Target: a GLPGLI family protein from Flavobacterium.

Target sequence: MKRDLFFVFLLFIGFNLYAQKSGIEFFYVEKFKNSNPGCRYCFDLETAKLSSVPILNEEDIKNFNWKKQQIILTKKGEHEFTDLKIPLPGLPVVITLNGRKIYGLWFWNQFSSFGCDRVYTYPAVDFKIKFGLPASYTFGKDPRFDEKLRKYVVSKYNQSKNGTK

Starting minibinder sequence: HKMSKKAFLVFLKIFKGFLKFVESYINGGDYTLLDFAKLVKEELKKNNLSEEDREFIEEFFSDMVSEFLRWYRRRNR

Here is the predicted structure of the unmutated complex.
């Protein structure tokens, strides 16, 4: 009995260590509601239904340059996009930090002539996260500069506040 | 999809650009995917094609690039 409780305790400790914070992840949005009829690409973040498995996790990210708002993928991360089809109107995605939804964005097809009035990026090209396509075509406030996300990114990737490295 | 004669000529010009991209990608050249995507956008804008022809060409080359990258990356494992 005491040995059984000790073993269960060790499994519980091991489970908690394994369930450590997940860091930065990107999830496909399976269902969403347009949060504002005047906004073509807005969706309600709180009610957005995310995929059960992220399309990118922190192991796929080699660097996140905060000043440039640019993600550099690992080789593994680049292969994750080999099979991902991004439609011409864009693919809805949410960036999370340790399971907390930070903001919604759109993975964009580099050949699309459609505009995007919210956050978008070309993950297959340079993964620079931008607001408005073209830059003058925007709705609402730019959500990219979340302070908790910034602190995490600067710390994890050892960057100065100006993002020169 | 039935493409206009004008759209088909634009398609062929863009296809030459695609081959340039493929060659550059394999050989480490300076012609990037971004350069090819810009060519596609410029040619489609310049020629004022129907929305149907434009979207067909956009989707076609999106698929071609995806298939090429999938093939190339699997070979470099």
């Amino acid at each position: 009995m005491k040995r059984d409780l000790f073993f269960v305790f060790l499994l519980f400790i091991g489970f908690n260590l394994y369930a450590q914070k997940s860091g930065i992840e990107f999830f496909y949005v399976e269902k969403f509601k347009n949060s504002n009829p005047g906004c073509r690409y807005c969706f309600d973040l709180e009610t957005a239904k995310l995929s059960s498995v992220p399309i990118l996790n922190e192991e796929d990210i080699k660097n996140f340059n905060w000043k440039k708002q640019q993600i550099i993928l690992t080789k593994k991360g680049e292969h994750e996009f080999t099979d991902l089809k991004i439609p011409l109107p864009g693919l809805p995605v949410v960036i999370t930090l340790n399971g907390r939804k930070i903001y919604g964005l759109w993975f964009w097809n580099q050949f699309s002539s459609f505009g995007c009035d919210r956050v978008y990026t070309y993950p297959a090209v340079d993964f620079k996260i931008k607001f408005g396509l073209p830059a003058s075509y925007t709705f609402g406030k730019d959500p990219r500069f979340d302070e908790k996300l910034r602190k995490y990114v600067v710390s994890k990737y050892n960057q100065s506040k100006n993002g020169t490295k | 999809h039935k493409m206009s004669k004008k759209a088909f000529l634009v398609f062929l010009k863009i296809f030459k650009g695609f081959l340039k991209f493929v060659e550059s990608y394999i050989n480490g050249g300076d012609y990037t995917l971004l350069d090819f995507a810009k060519l596609v956008k410029e040619e489609l804008k310049k020629n004022n094609l129907s929305e149907e022809d434009r979207e067909f060409i956009e989707e076609f080359f999106s698929d071609m690039v995806s298939e090429f990258l999938r093939w190339y990356r699997r070979r470099n494992r």

All structures and changes in binding described here are computed predictions, not measurements.

## Design 1

Problem: The binder receives A37→V and K41→H in helix 2, and E59→Q in helix 3. A37 rests against target Q110 and F111, K41 grazes target Q110, S112 and Y122, and E59 forms a salt bridge with target K85. How does this compare with the start?

Solution: It ranks far higher and becomes the running best. V37 keeps alanine's partners, H41 lies against target F111 and hydrogen-bonds to the Q110 backbone, and Q59 meets target L88. Binder E55 gains target L88 and F114, while binder E67 replaces D63 in pairing with target K85. Enclosing F111 more fully may help, but no single substitution can be credited.

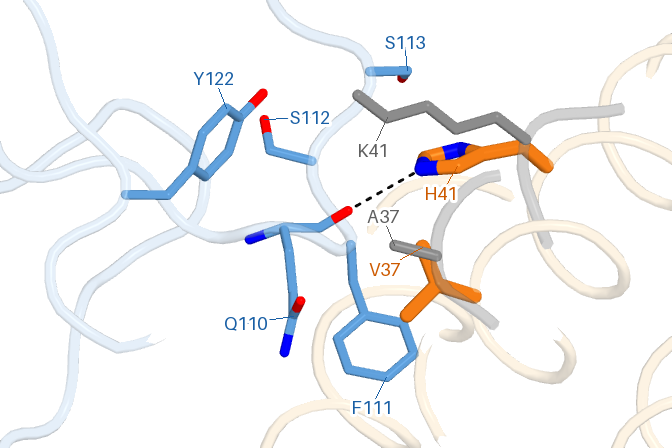
Binder K41→H and A37→V (old side chains gray, new ones orange) beside target Q110, F111, S112, S113 and Y122 (blue). Only one of the repeated predictions is pictured each time, with dashes for its possible hydrogen bonds; the description keeps to bonds found in a majority of the models.

## Design 2

Problem: V37→L in helix 2 joins E58→F and S62→V in helix 3. All three original residues touch target F111; E58 also hydrogen-bonds to target S113, and S62 to target N109. What does a more hydrophobic face do?

Solution: Predicted affinity is far lower, and the running best stands. The binder cannot be placed reliably, so its new contacts are unknown. Phenylalanine and valine cannot make those side-chain hydrogen bonds, and the added bulk may crowd target F111.

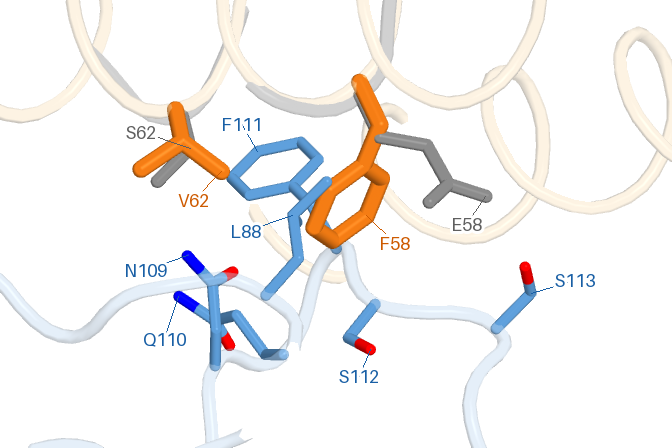
Binder E58→F and S62→V, overlaid on the earlier pose, near target L88, N109, F111 and S113.

## Design 3

Problem: E58→R reverses a charge in helix 3. The glutamate contacts target L88, F111 and S112 and hydrogen-bonds to S113. How does arginine fare?

Solution: This is a much poorer predicted binder and is set aside. R58 touches target L88 and bonds to the F111 backbone, but neither it nor binder R54 now bonds to target S113. Binder E55 also loses target L88 and F114. In these surroundings, the new bond probably cannot repay the losses.

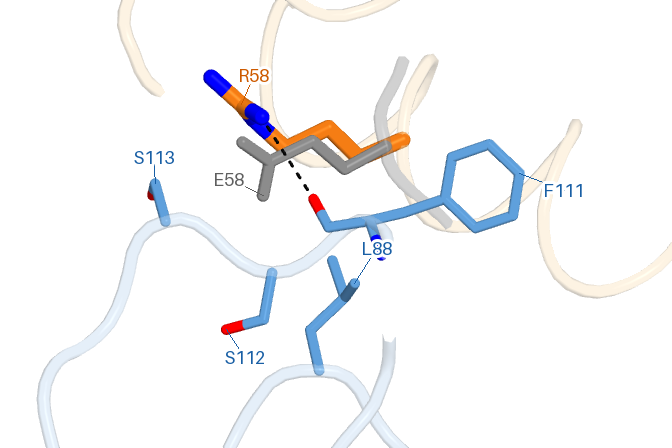
Binder E58→R with target L88, F111, S112 and S113.

## Design 4

Problem: S66→H enlarges a helix 3 residue that only brushes target T82. What happens to predicted binding?

Solution: The substitution is predicted to strengthen binding and is carried forward. H66 rests against target D83 and K85. The salt bridge to K85 passes from binder E67 back to D63, and binder E55 loses target L88. The ring probably fills space that serine was too short to reach.

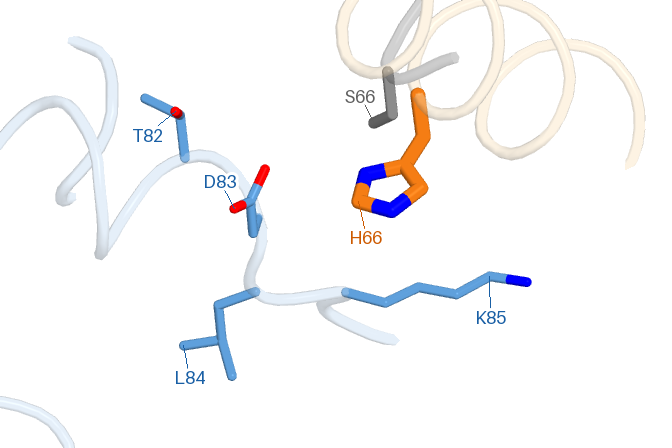
Binder S66→H with target T82, D83, L84 and K85.

## Design 5

Problem: R73→K keeps a positive charge late in helix 3, where arginine leans on target T82. Does the exchange matter?

Solution: It is predicted to be tolerated, ranking about the same, and is not adopted. K73 touches target H79, hydrogen-bonds to its backbone and forms a salt bridge with target D83. The contacts do not explain why this brings no gain.

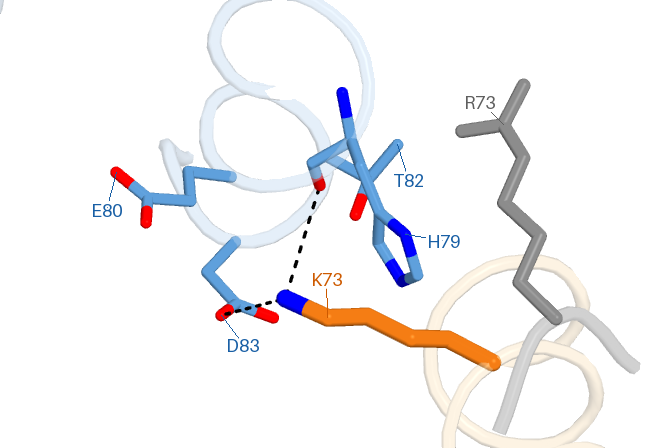
Binder R73→K with target H79, E80, T82 and D83.

## Design 6

Problem: Helix 3 receives E55→L, E58→R and R73→K. E55 touches target F114, E58 contacts target L88 and F111 through S113, and R73 meets target T82. How does the combination rank?

Solution: It ranks higher, and all three substitutions enter the running best. L55 only skims target L88 and F114. R58 lies against target L88 and S113 and bonds to the F111 backbone, although binder R54 loses its bond to S113. K73 engages target H79, T82 and D83.

Singly, E58→R was predicted to be very damaging and R73→K neutral, so context appears to matter. Removing the nearby E55 charge may let R58 settle differently, but E55→L is not tested alone.

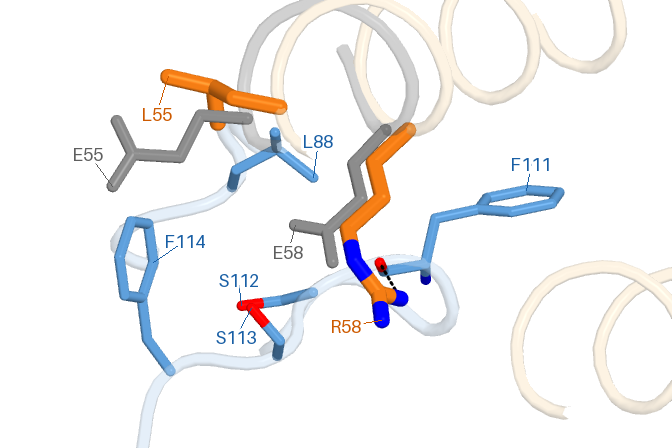
Binder E58→R and E55→L with target L88, F111, S112, S113 and F114.

## Design 7

Problem: V40→S puts a small polar residue in helix 2, where valine sits against target F111. What is the expected effect?

Solution: Predicted affinity is lower, so valine stays. S40 still touches target F111, while binder R70 gains target T82 and binder R74 pairs with target D83. A hydroxyl is probably a poorer neighbour for the aromatic ring than valine's methyl groups.

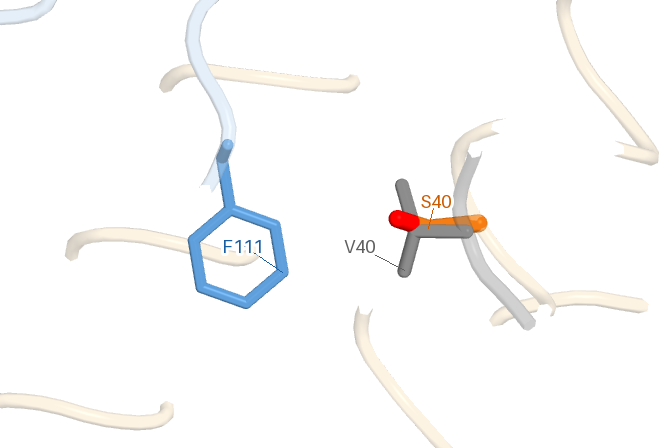
Binder V40→S with target F111.

## Design 8

Problem: R77→Q removes a positive charge from the binder's last residue, in a loop that makes only glancing contact with target H79. How does the ranking respond?

Solution: The substitution is predicted to be advantageous and joins the running best. Q77 hydrogen-bonds to target H79. Binder K73 gains packing against target D83, while binder R70 loses its salt bridge to that residue. The shorter, neutral amide, able to donate or accept a hydrogen bond, may suit histidine better.

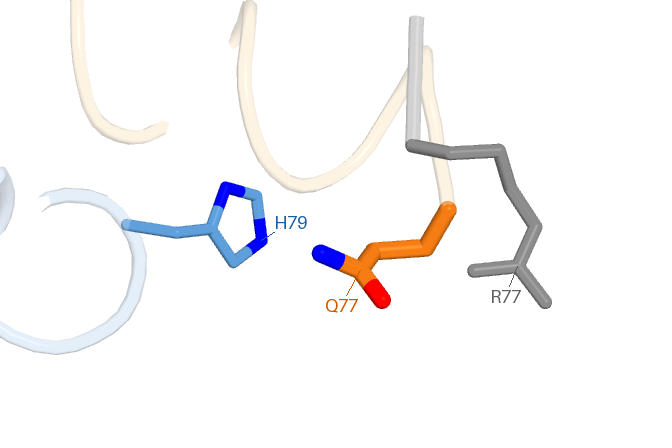
Binder R77→Q with target H79.

## Design 9

Problem: F36→I and H41→R in helix 2 accompany K73→L in helix 3. F36 and H41 flank target F111, H41 bonds to the target Q110 backbone, and K73 engages target H79 and D83. What follows?

Solution: The design ranks far lower and is dropped. I36 scarcely reaches target F111, and R41 finds no lasting partner. L73 touches target T82 but lacks lysine's polar interactions, and binder R58 loses target L88. Losses at both patches probably contribute, in unknown shares.

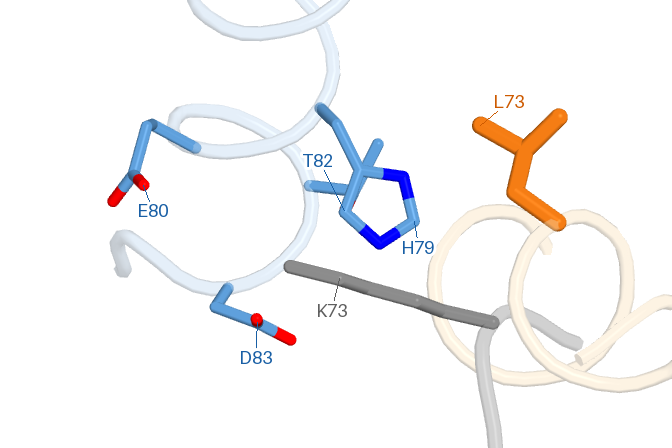
Binder K73→L with target H79, E80, T82 and D83.

## Design 10

Problem: S62→W places a large aromatic group in helix 3, where serine touches target F111 and hydrogen-bonds to N109. Is this a better or poorer predicted binder?

Solution: It is a far poorer one, and serine is retained. No dependable model of the complex emerges. Tryptophan probably overfills a tight site and sacrifices the bond to target N109, a loss that could also apply to the earlier valine.

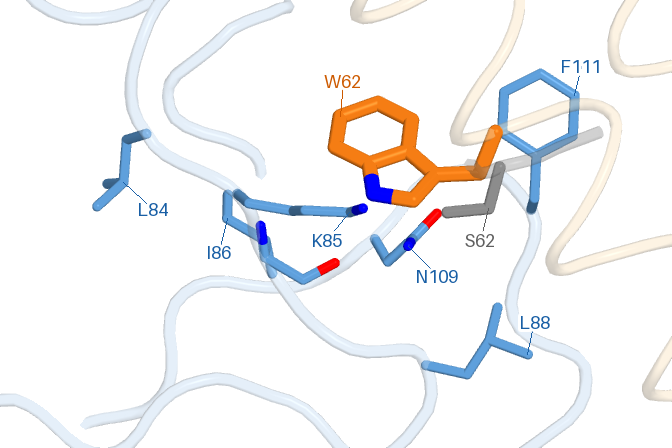
Binder S62→W with target L84, K85, I86, L88, N109 and F111.

## Design 11

Problem: V40→I adds one carbon to a helix 2 side chain that contacts target F111. What does that extra carbon do?

Solution: It is predicted to weaken binding, leaving the running best unchanged. I40 still meets target F111, but binder L34, R58 and R70 lose packing against target V125, L88 and D83, respectively. The extra bulk may shift the binder. Together with the serine result, this suggests that both size and hydrophobicity matter here.

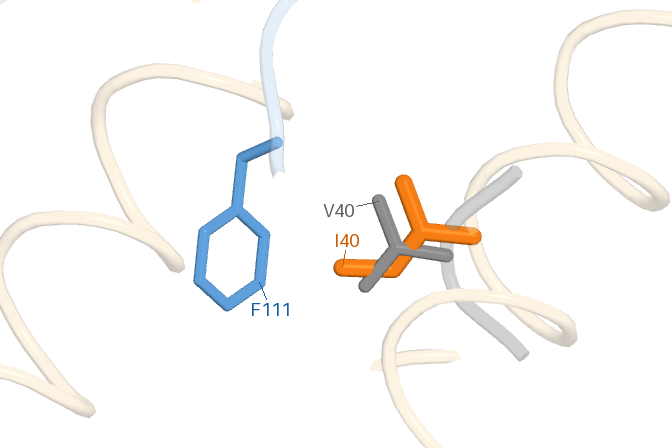
Binder V40→I with target F111.

## Design 12

Problem: L34→I in helix 2 comes with L55→F and Q59→R in helix 3. L34 rests on target V125, L55 grazes target L88 and F114, and Q59 contacts L88. Where does this design rank?

Solution: It ranks far lower, and nothing is carried forward. Its position on the target is too uncertain for contacts to explain the result. Altered branching at binder position 34, or two larger residues near target L88, might disturb the fit.

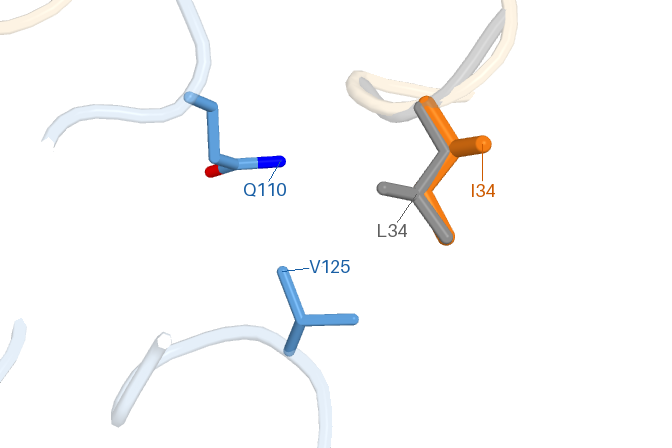
Binder L34→I, overlaid on the earlier pose, near target Q110 and V125.

## Design 13

Problem: F61→Q makes a helix 3 residue polar. The phenylalanine has only marginal contact with target F111. What is the predicted consequence?

Solution: The substitution is predicted to be severely damaging, so F61 remains. No reliable bound arrangement is found. Such a light contact hardly explains the drop; F61 may instead support the binder's core and hold its contacting helices in place.

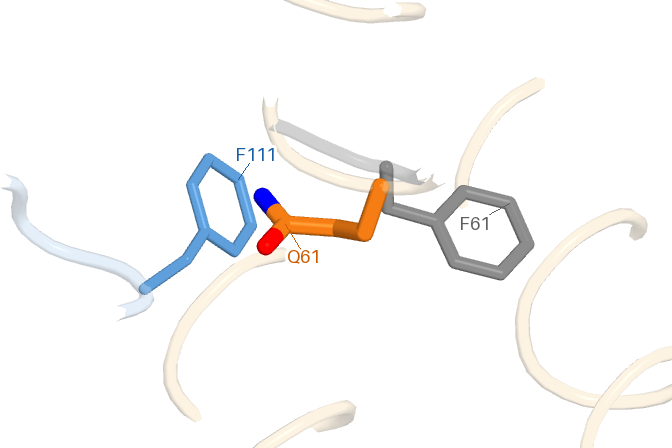
Binder F61→Q, overlaid on the earlier pose, near target F111.

## Design 14

Problem: L55→F is now made alone in helix 3, where leucine just reaches target L88 and F114. How does an aromatic ring compare?

Solution: Predicted affinity is lower, and leucine is kept. F55 makes fuller contact with target L88 and F114, and binder R70 regains a salt bridge with target D83. These gains do not account for the outcome, a reminder that more contact need not improve a prediction.

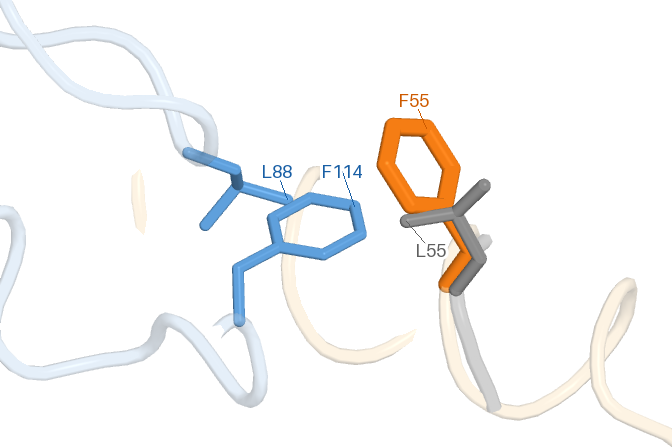
Binder L55→F with target L88 and F114.

## Design 15

Problem: F8→L in helix 1 is combined with R58→E and H66→D in helix 3. F8 has no persistent target contact, R58 engages target L88, F111 and S113, and H66 lies against target D83 and K85. What is the net effect?

Solution: This set is predicted to weaken binding greatly and is discarded. L8 stays off the interface. Binder E58 recovers its earlier contacts, and both it and R54 bond to target S113 again, but D66 only brushes target K85. Losing the histidine ring and placing an acid near target D83 are plausible causes, though effects from positions 8 and 58 cannot be excluded.

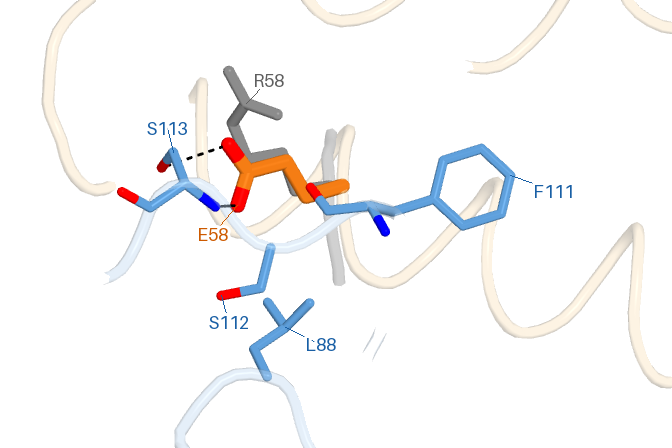
Binder R58→E with target L88, F111, S112 and S113.

## Design 16

Problem: Q59→K adds a positive charge to helix 3, where glutamine leans on target L88. Does predicted affinity move?

Solution: It is essentially unchanged, and the running best keeps Q59. K59 only skims target L88, and binder H66 loses its packing against target D83. These contacts may contribute little, or their loss may be offset.

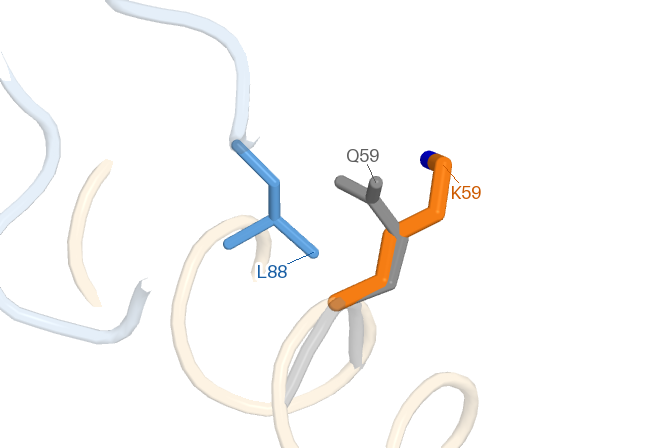
Binder Q59→K with target L88.

## Design 17

Problem: Q77→F replaces the terminal loop glutamine, which hydrogen-bonds to target H79. How does phenylalanine fare?

Solution: The design is a poorer predicted binder, so Q77 stays. F77 makes no stable target contact. Binder K73 loses packing against target D83, while binder R70 regains its salt bridge there. As with arginine at this position, the missing bond to target H79 is a likely reason.

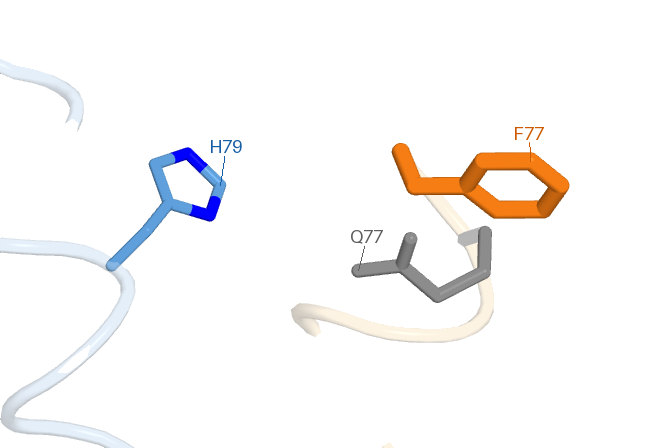
Binder Q77→F with target H79.

## What the predictions favor

Design 8 is the overall best and ranks far higher than the start. It carries A37→V, K41→H, E55→L, E58→R, E59→Q, S66→H, R73→K and R77→Q.

Final sequence: HKMSKKAFLVFLKIFKGFLKFVESYINGGDYTLLDFVKLVHEELKKNNLSEEDRLFIRQFFSDMVHEFLRWYKRRNQ

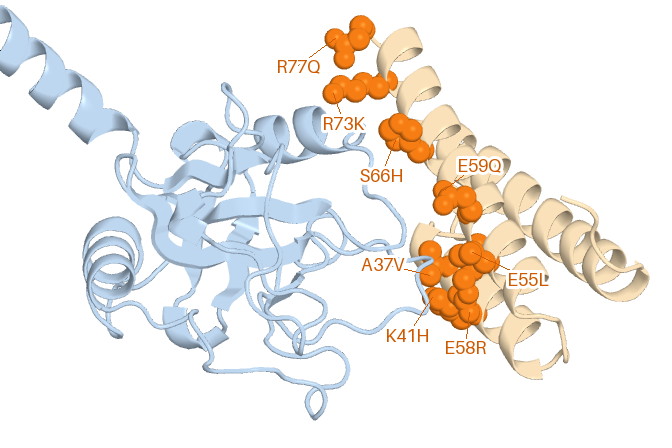
The whole final complex, with the target pale blue, the binder pale orange and side chains that differ from the start as orange spheres.

The confidently modelled interface centres on target F111, surrounded by binder F36, V37, V40, H41, S62 and V65. The predictions favor a snug, largely hydrophobic pocket, with valine at 40 and a supporting phenylalanine at 61. Hydrogen bonds line its rim: binder H41 to the target Q110 backbone, the small S62 to target N109, and R58 to the target F111 backbone. Arginine at 58 is favored only alongside L55 and K73.

At the second patch, the predictions favor a binder histidine at 66 against target D83 and K85, and a neutral amide at 77 for target H79. Binder D63 and K73 supply complementary charges to target K85 and D83. Position 59 accepts glutamine or lysine, and position 73 accepts either basic residue tried.

The predictions argue against bulk at binder position 62, a polar or larger residue at 40, glutamine at 61, and phenylalanine at 55 or 77. An acid at 66 and leucine at 73 also look unfavorable, although each appears only in combination with other substitutions.